The starting design is a 72-residue minibinder with four helices, lying against steroid Delta-isomerase from Roseibium. All structures and binding outcomes here are computed, not measured.

Target: MAAHITPQDAEEICKRYIAAVEAGDLSAIDTLFTQDAIVRTPVSGHKPARAFYAYVFKAISDRKMKLLDVLVGIAAPSRVALHMAYTRTVIGSPPATIETIDIFELTDRFDQISAVNIVYDTAPVRTDFETPKAQIDG

Starting design: SKLDEVVDKIIKLLSEILGIDEEDLEEFFGEMVEQKKDYMGDEEIFRDLLIEIYMMFGPAVLEKVVKALEEN

The two are predicted to dock like this:
């Protein structure tokens, strides 16, 4: 049976991820992620991780990620989930916080991230901001 | 198309609100919309675009965009 990532190593990778994102540090992203790493969200297809974070760092003026928990996979020895409260600030708007689960697929050595699946609740937009059919039907 | 007109309007609004170049916003959001046309209807694509704005920029920015669209 392949050894699972330890809770201590899982916490370390999550803290390095948070530090990289909060700092807007693309060099740290390049070290932390594999060259071909992908990011996926509820409404986006697969995007190259570097391009995704480059855009985020350009578009968002401040990012704070409060660690709520770190979870390790039972089935997959290299899977880690980061449970966090993510507060983003854009110019001209107040800070806005969203709770996320970021599911990391790590390489076999547990030292880099090859995929991130960012999970968050879309229900507020799907129900609270229902688009009038007239906007699309014309 | 009507969807394309709305997407272009949203990109212009986001550029005004956030101070981000339209070209950068088009690259991120326009590509997402074009990919979804292969398997989704326009209403669902529009909703996904609003979800992405919410996630990326927060509810205050989303509210400004929706309000501006409703005023037309």
């Amino acid at each position: 049976m392949a050894a699972h990532i330890t809770p201590q190593d899982a916490e370390e990778i999550c803290k390095r991820y948070i530090a990289a994102v909060e700092a807007g540090d693309l060099s740290a992203i390049d070290t932390l992620f594999t060259q071909d790493a992908i990011v996926r969200t509820p409404v986006s297809g697969h995007k190259p991780a570097r391009a995704f974070y480059a855009y985020v760092f350009k578009a968002i003026s401040d990012r704070k990620m409060k660690l709520l928990d770190v979870l390790v996979g039972i089935a997959a020895p290299s899977r880690v989930a980061l449970h966090m409260a993510y507060t983003r600030t854009v110019i001209g708007s107040p800070p806005a916080t969203i709770e996320t689960i970021d599911i990391f697929e790590l390489t076999d050595r547990f030292d880099q991230i090859s995929a991130v699946n960012i999970v968050y609740d879309t229900a507020p937009v799907r129900t609270d901001f229902e688009t009038p059919k007239a906007q699309i039907d014309g | 198309s009507k969807l394309d007109e709305v997407v272009d309007k949203i990109i212009k609004l986001l550029s005004e609100i956030l101070g981000i170049d339209e070209e950068d916003l088009e690259e991120f959001f326009g590509e997402m919309v074009e990919q979804k046309k292969d398997y989704m209807g326009d209403e669902e694509i529009f909703r996904d675009l609003l979800i992405e704005i919410y996630m990326m920029f927060g509810p205050a920015v989303l509210e400004k965009v929706v309000k501006a669209l409703e005023e037309n």

The binder's third helix makes the most extensive contact, setting Ile51, Tyr54, Met55, Met56 and Phe57 against a largely nonpolar surface that includes the target's Val43, Val90, Ile98 and Tyr120. The second helix meets the target's Tyr55 and Lys58, while the first and fourth reach its tail. Each step below makes replacements in the binder and is compared with the best design so far, the reference.

## Step 1: Phe57

Phe57, in the third helix, rests on the target's Ala59 and Val90. How does threonine in its place change engagement?

Result: Predicted engagement weakens, so Phe57 stays. Threonine keeps Val90 but loses Ala59, probably because it is too short to span both nonpolar residues.

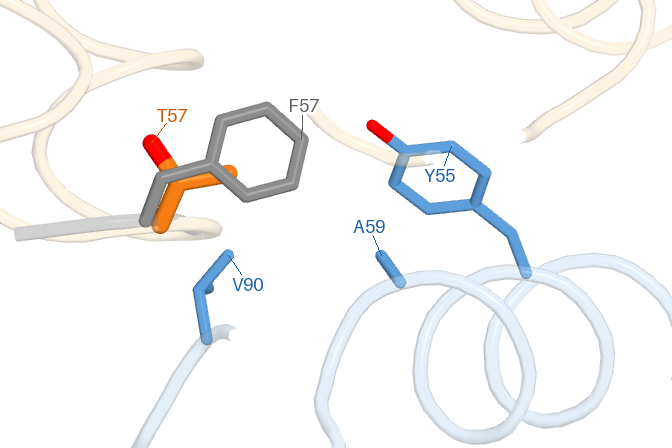
Threonine in place of Phe57 near the target's Tyr55, Ala59 and Val90, with the old side chain gray, the new one orange and target residues blue. Throughout, dashed lines are the polar contacts of just the one model drawn; some don't hold up in repeat predictions, and the text doesn't count them.

## Step 2: Leu25

Leu25, in the second helix, only grazes the target's Tyr55. Does threonine in its place hold the target more firmly?

Result: Yes, more firmly in the prediction, and this becomes the reference. Thr25 both packs against Tyr55 and hydrogen-bonds to it. A small polar side chain seems well suited to tyrosine, which offers a hydroxyl as well as a ring.

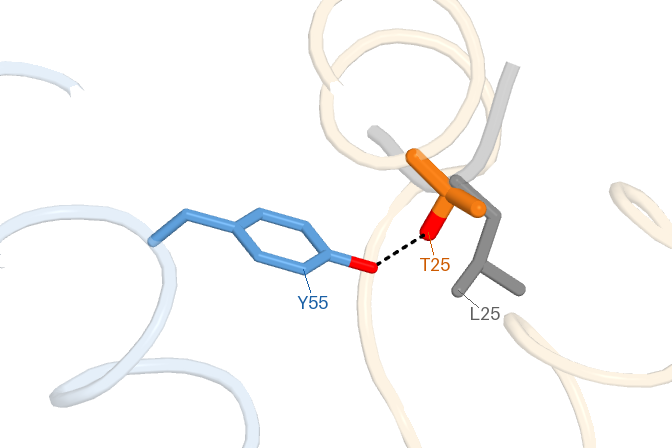
Threonine in place of Leu25, beside the target's Tyr55.

## Step 3: Tyr54

The third helix's Tyr54 touches the target's Val125 and makes a backbone hydrogen bond to Arg88. Gain, loss or no change from isoleucine in its place?

Result: No predicted change, so Tyr54 stays. Isoleucine preserves both contacts and adds the target's Phe129. A backbone bond needs no particular side chain, which may explain the tolerance.

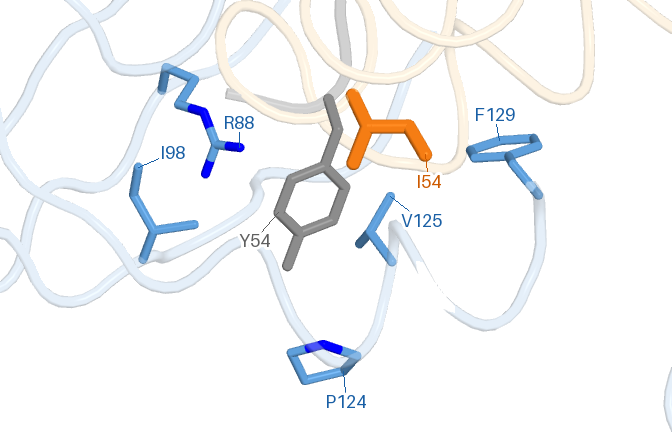
Isoleucine in place of Tyr54, with the target's Arg88, Ile98, Val125 and Phe129.

## Step 4: Leu62

Leu62, in the fourth helix, just brushes the target's Val125. Should phenylalanine in its place be avoided?

Result: Not necessarily; it is modelled as neutral, and the reference stands. The ring packs against Val125 and Phe129, and the contacts do not explain why this brings no benefit.

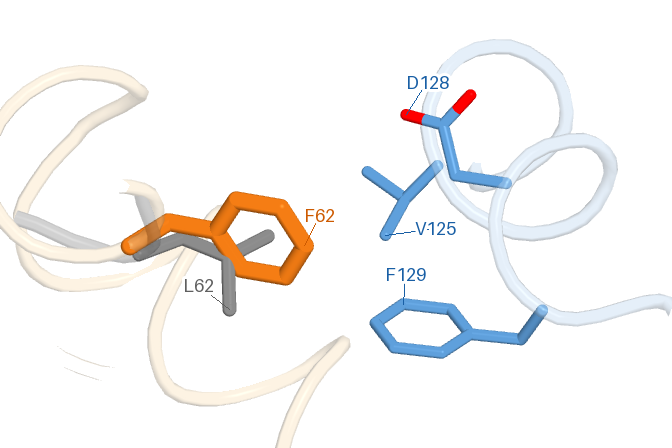
Phenylalanine in place of Leu62, near the target's Val125, Asp128 and Phe129.

## Step 5: Asp24, Arg47 and Glu70

Asp24 touches the target's Tyr55 and forms a salt bridge with Lys58, Arg47 leans on Phe129, and Glu70 hydrogen-bonds to Thr131. Are serine in place of Asp24, histidine in place of Arg47 and threonine in place of Glu70 likely to hurt?

Result: No, predicted binding stays about level, and none is kept. Ser24 hydrogen-bonds to Lys58, His47 still meets Phe129, and Thr70 touches Thr131 without the hydrogen bond. The binder's Asp21 takes over the salt bridge, possibly compensating.

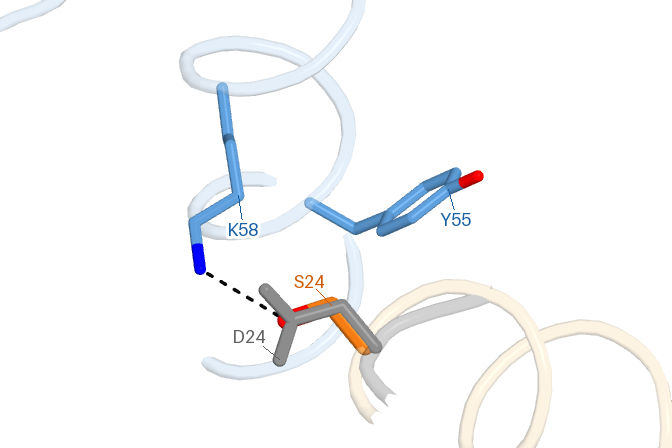
Serine in place of Asp24, with the target's Tyr55 and Lys58.

## Step 6: Phe28

Phe28, in the second helix, lies against the target's Lys47, Phe52 and Tyr55, with a backbone hydrogen bond to Lys47. What does isoleucine in its place do to engagement?

Result: Computed engagement is essentially unchanged, so Phe28 remains. Isoleucine gives up Phe52 and the hydrogen bond. Neighbours may make up the difference, as the binder's Met56 reaches Phe52 and its Glu52 pairs with Lys47.

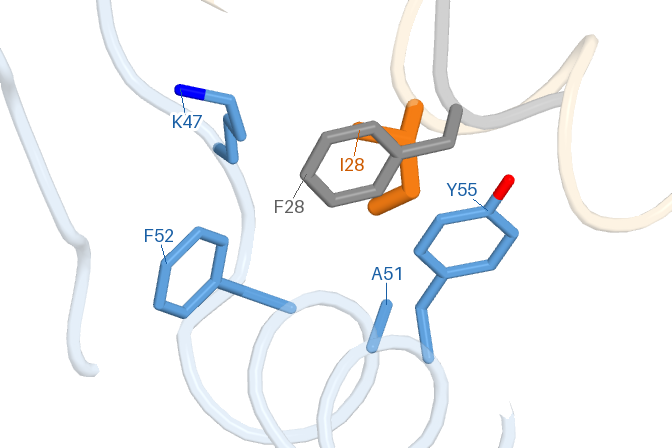
Isoleucine in place of Phe28, near the target's Lys47, Phe52 and Tyr55.

## Step 7: Glu52

In the third helix, Glu52 hydrogen-bonds to the target's Thr41 and touches Val43. Is the target held more firmly with tyrosine in its place?

Result: No, about as firmly in the model, and Glu52 stays. Tyrosine loses the hydrogen bond but covers Val43 and Ser44, apparently an even trade.

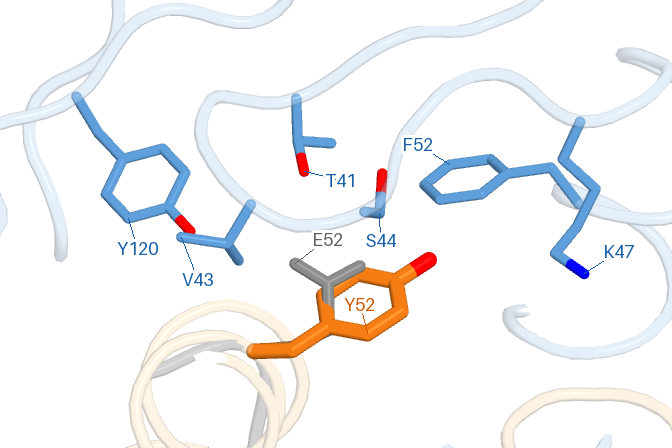
Tyrosine in place of Glu52, with the target's Thr41, Val43 and Ser44.

## Step 8: Phe28 again

The reference still has Phe28 against the target's Lys47, Phe52 and Tyr55. Gain, loss or no change from leucine in its place?

Result: No change is predicted, and leucine is set aside. Like isoleucine, it keeps its packing on Lys47 and Tyr55, suggesting that a medium-sized nonpolar side chain is enough here.

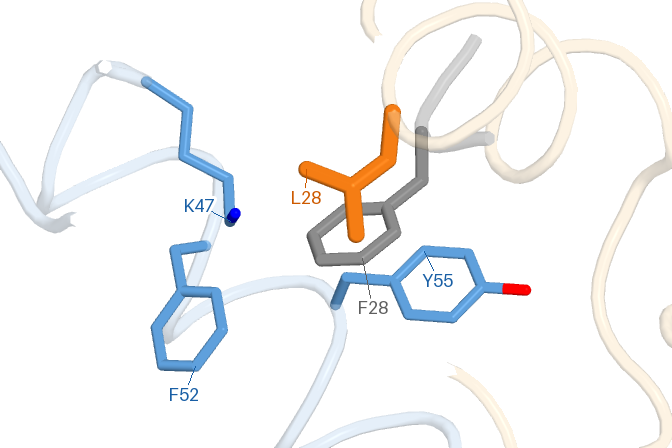
Leucine in place of Phe28, beside the target's Lys47, Phe52 and Tyr55.

## Step 9: Met55

The binder's Met55, in the third helix, sits on the target's Ile98 and Tyr120, its backbone bonded to Arg88. Should phenylalanine in its place be avoided?

Result: No, it boosts predicted binding and joins the reference. Phe55 retains Arg88 and Tyr120, and exchanges Ile98 for Thr41 and Ile118 on the target's strands. A broad, rigid ring probably fills this mostly nonpolar site better than flexible methionine.

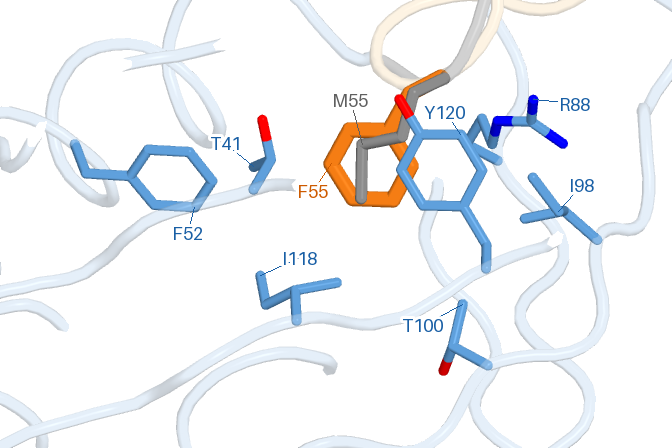
Phenylalanine in place of Met55, among the target's Thr41, Arg88, Ile98, Ile118 and Tyr120.

## Step 10: Arg47

The third helix's Arg47 now lies close to the target's Arg126, positive beside positive. Is glutamine in its place likely to hurt?

Result: No, the predicted interaction is much the same, so Arg47 stays. Glutamine removes the like-charge pairing and touches the target's Phe129, which suggests that the repulsion costs little.

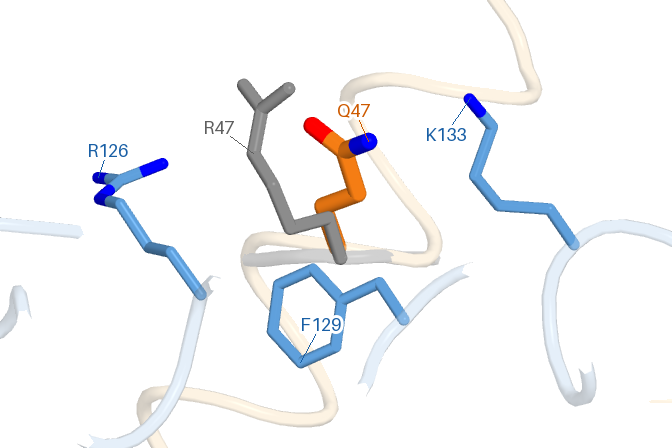
Glutamine in place of Arg47, near the target's Arg126, Phe129 and Lys133.

## Step 11: Phe46, Asp48 and Val61

Phe46 contacts the target's Ile136, Asp48 its Val43, and Val61 its Val90. How do glutamine in place of Phe46, glutamate in place of Asp48 and asparagine in place of Val61 affect engagement?

Result: Predicted engagement weakens sharply, and all are discarded. Gln46 scarcely reaches Ile136. Glu48 leaves Val43 for a salt bridge with Arg126, and Asn61 stays on Val90 while hydrogen-bonding to Ser93. The new polar bonds may not repay the loss of hydrophobic contact, though no single replacement can be blamed.

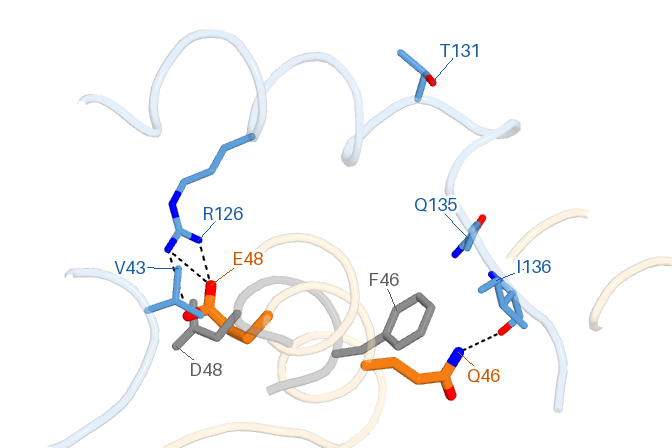
Glutamine in place of Phe46 and glutamate in place of Asp48, with the target's Val43, Arg126 and Ile136.

## Step 12: Phe55, Met56 and Gly58

Phe55 touches the target's Thr41, Ile118 and Tyr120; Met56 touches its Phe52, Tyr55 and Val56; and Gly58, in a loop, skims Arg88 and Ala96. Do tyrosine in place of Phe55, phenylalanine in place of Met56 and glutamate in place of Gly58 give a firmer hold?

Result: No, the modelled hold is far weaker, and the reference stands. Residue 55 trades Thr41 for Ile98, Phe56 loses the target's Tyr55, and Glu58 meets Ala96 and bonds to Val90's backbone. The fourth helix loses contacts with the target's Gly92 and Pro94. Crowding or the loss of glycine's flexibility could be responsible, but the effects cannot be separated.

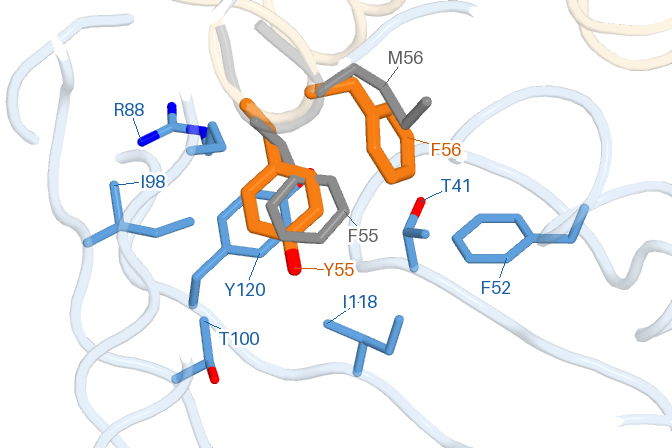
Tyrosine in place of Phe55 and phenylalanine in place of Met56, with the target's Thr41, Phe52, Ile98, Ile118 and Tyr120.

## Step 13: Ile51

Ile51, in the third helix, nestles among the target's Val43, Tyr120, Thr122 and Val125. Gain, loss or no change from asparagine in its place?

Result: A predicted loss, so Ile51 stays. Asparagine keeps the other contacts but swaps packing on Tyr120 for a backbone hydrogen bond. Its polar amide is probably a poor match for these largely hydrophobic surroundings.

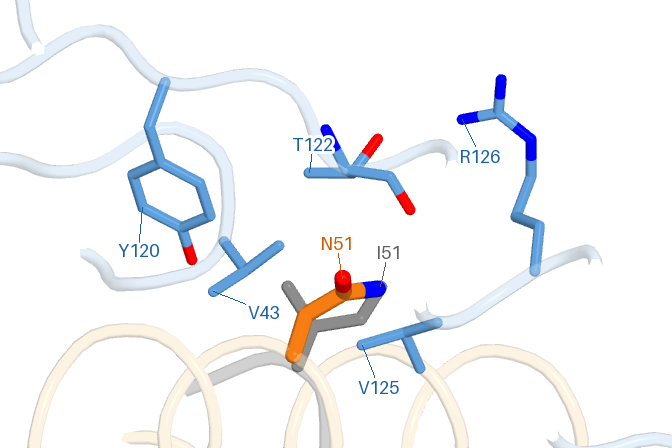
Asparagine in place of Ile51, among the target's Val43, Tyr120, Thr122 and Val125.

## Step 14: Leu18, Phe28 and Arg47

Leu18, in the first helix, touches the target's Ala59 and Val90. Phe28 lies on Lys47, Phe52 and Tyr55, and Arg47 is near Arg126. Should methionine in place of Leu18, tyrosine in place of Phe28 and glutamate in place of Arg47 be avoided?

Result: No, together they improve predicted binding and enter the reference. Met18 and Tyr28 keep their predecessors' contacts, while Glu47 forms a salt bridge with the target's Lys133. Since glutamine there was neutral, attraction may matter more than relieving repulsion, but this step cannot assign the credit.

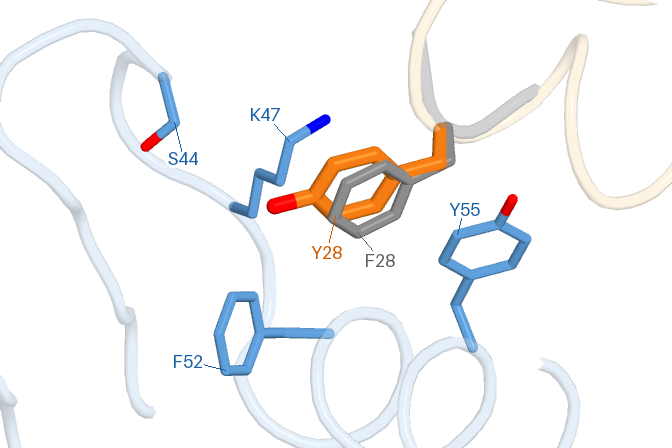
Tyrosine in place of Phe28, with the target's Ser44, Lys47, Phe52 and Tyr55.

## Step 15: Asp24, Thr25 and Ala60

Asp24 pairs with the target's Lys58, Thr25 hydrogen-bonds to its Tyr55, and Ala60 touches its Pro94. Are leucine in place of Asp24, serine in place of Thr25 and lysine in place of Ala60 likely to hurt?

Result: No, binding is expected to stay similar, and none is adopted. Leu24 loses the salt bridge but still packs on Tyr55 and Lys58, and Lys60 stays on Pro94. Ser25 preserves the hydrogen bond, consistent with the hydroxyl being the useful feature.

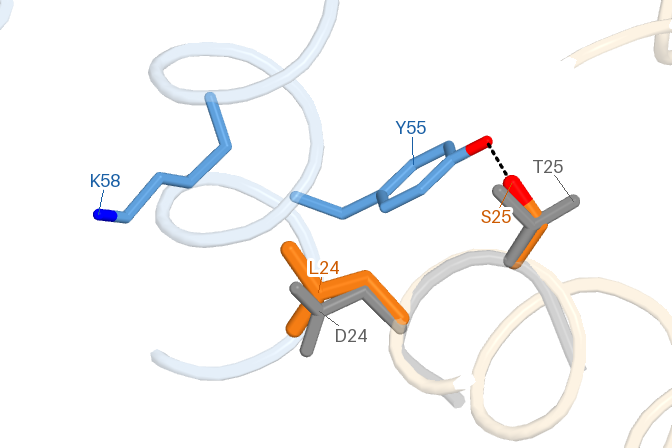
Leucine in place of Asp24 and serine in place of Thr25, beside the target's Tyr55 and Lys58.

## Step 16: Phe55

Phe55 spans the target's Thr41, Ile118 and Tyr120, with its backbone bonded to Arg88. How does valine in its place change engagement?

Result: Predicted engagement falls steeply, so Phe55 stays. Valine keeps Arg88 and Tyr120 and touches Ile98, but misses Thr41 and Ile118. The binder's Glu52 also loses Thr41 and Ser44. Valine likely leaves the site underfilled, fitting the order of phenylalanine over methionine.

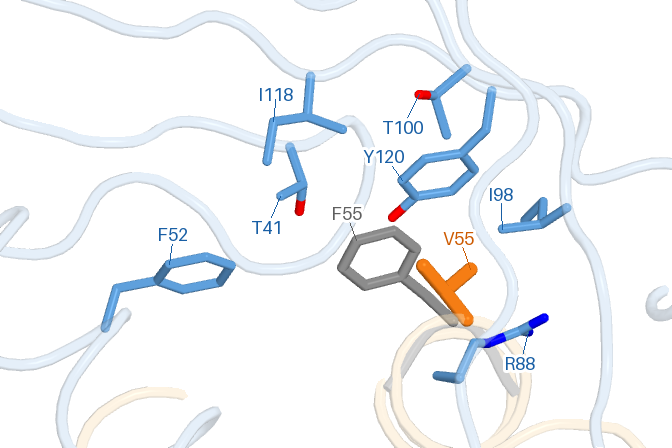
Valine in place of Phe55, among the target's Thr41, Arg88, Ile98, Ile118 and Tyr120.

## What the predictions favor

The best design comes from step 14 and carries Met18, Thr25, Tyr28, Glu47 and Phe55. It is predicted to bind far better than the start, with a confidently modelled interface.

Final design: SKLDEVVDKIIKLLSEIMGIDEEDTEEYFGEMVEQKKDYMGDEEIFEDLLIEIYFMFGPAVLEKVVKALEEN

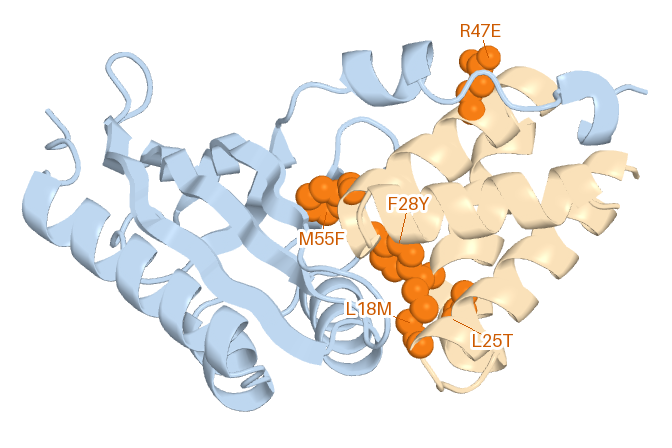
The final complex, with the target pale blue, the binder pale orange and side chains that differ from the start as orange spheres.

The predictions favor a nonpolar core on the binder's third helix: isoleucine at 51 against the target's Val43 and Val125, phenylalanine at 55 reaching Thr41, Ile118 and Tyr120, and phenylalanine at 57 spanning Ala59 and Val90. Around it, they favor a small hydroxyl side chain at 25 for the target's Tyr55. Glutamate at 47, facing the target's Lys133, is promising, though supported only together with Met18 and Tyr28. Binder positions 24, 28, 52, 54 and 62 look more forgiving.

The changes to avoid are shrinking binder residues 55 or 57 and making 51 polar. Polar replacements at 46 and 61, and added bulk across 55, 56 and 58, are also suspect, though tested only in groups. New hydrogen bonds and salt bridges do not appear to rescue a design that gives up its nonpolar fit.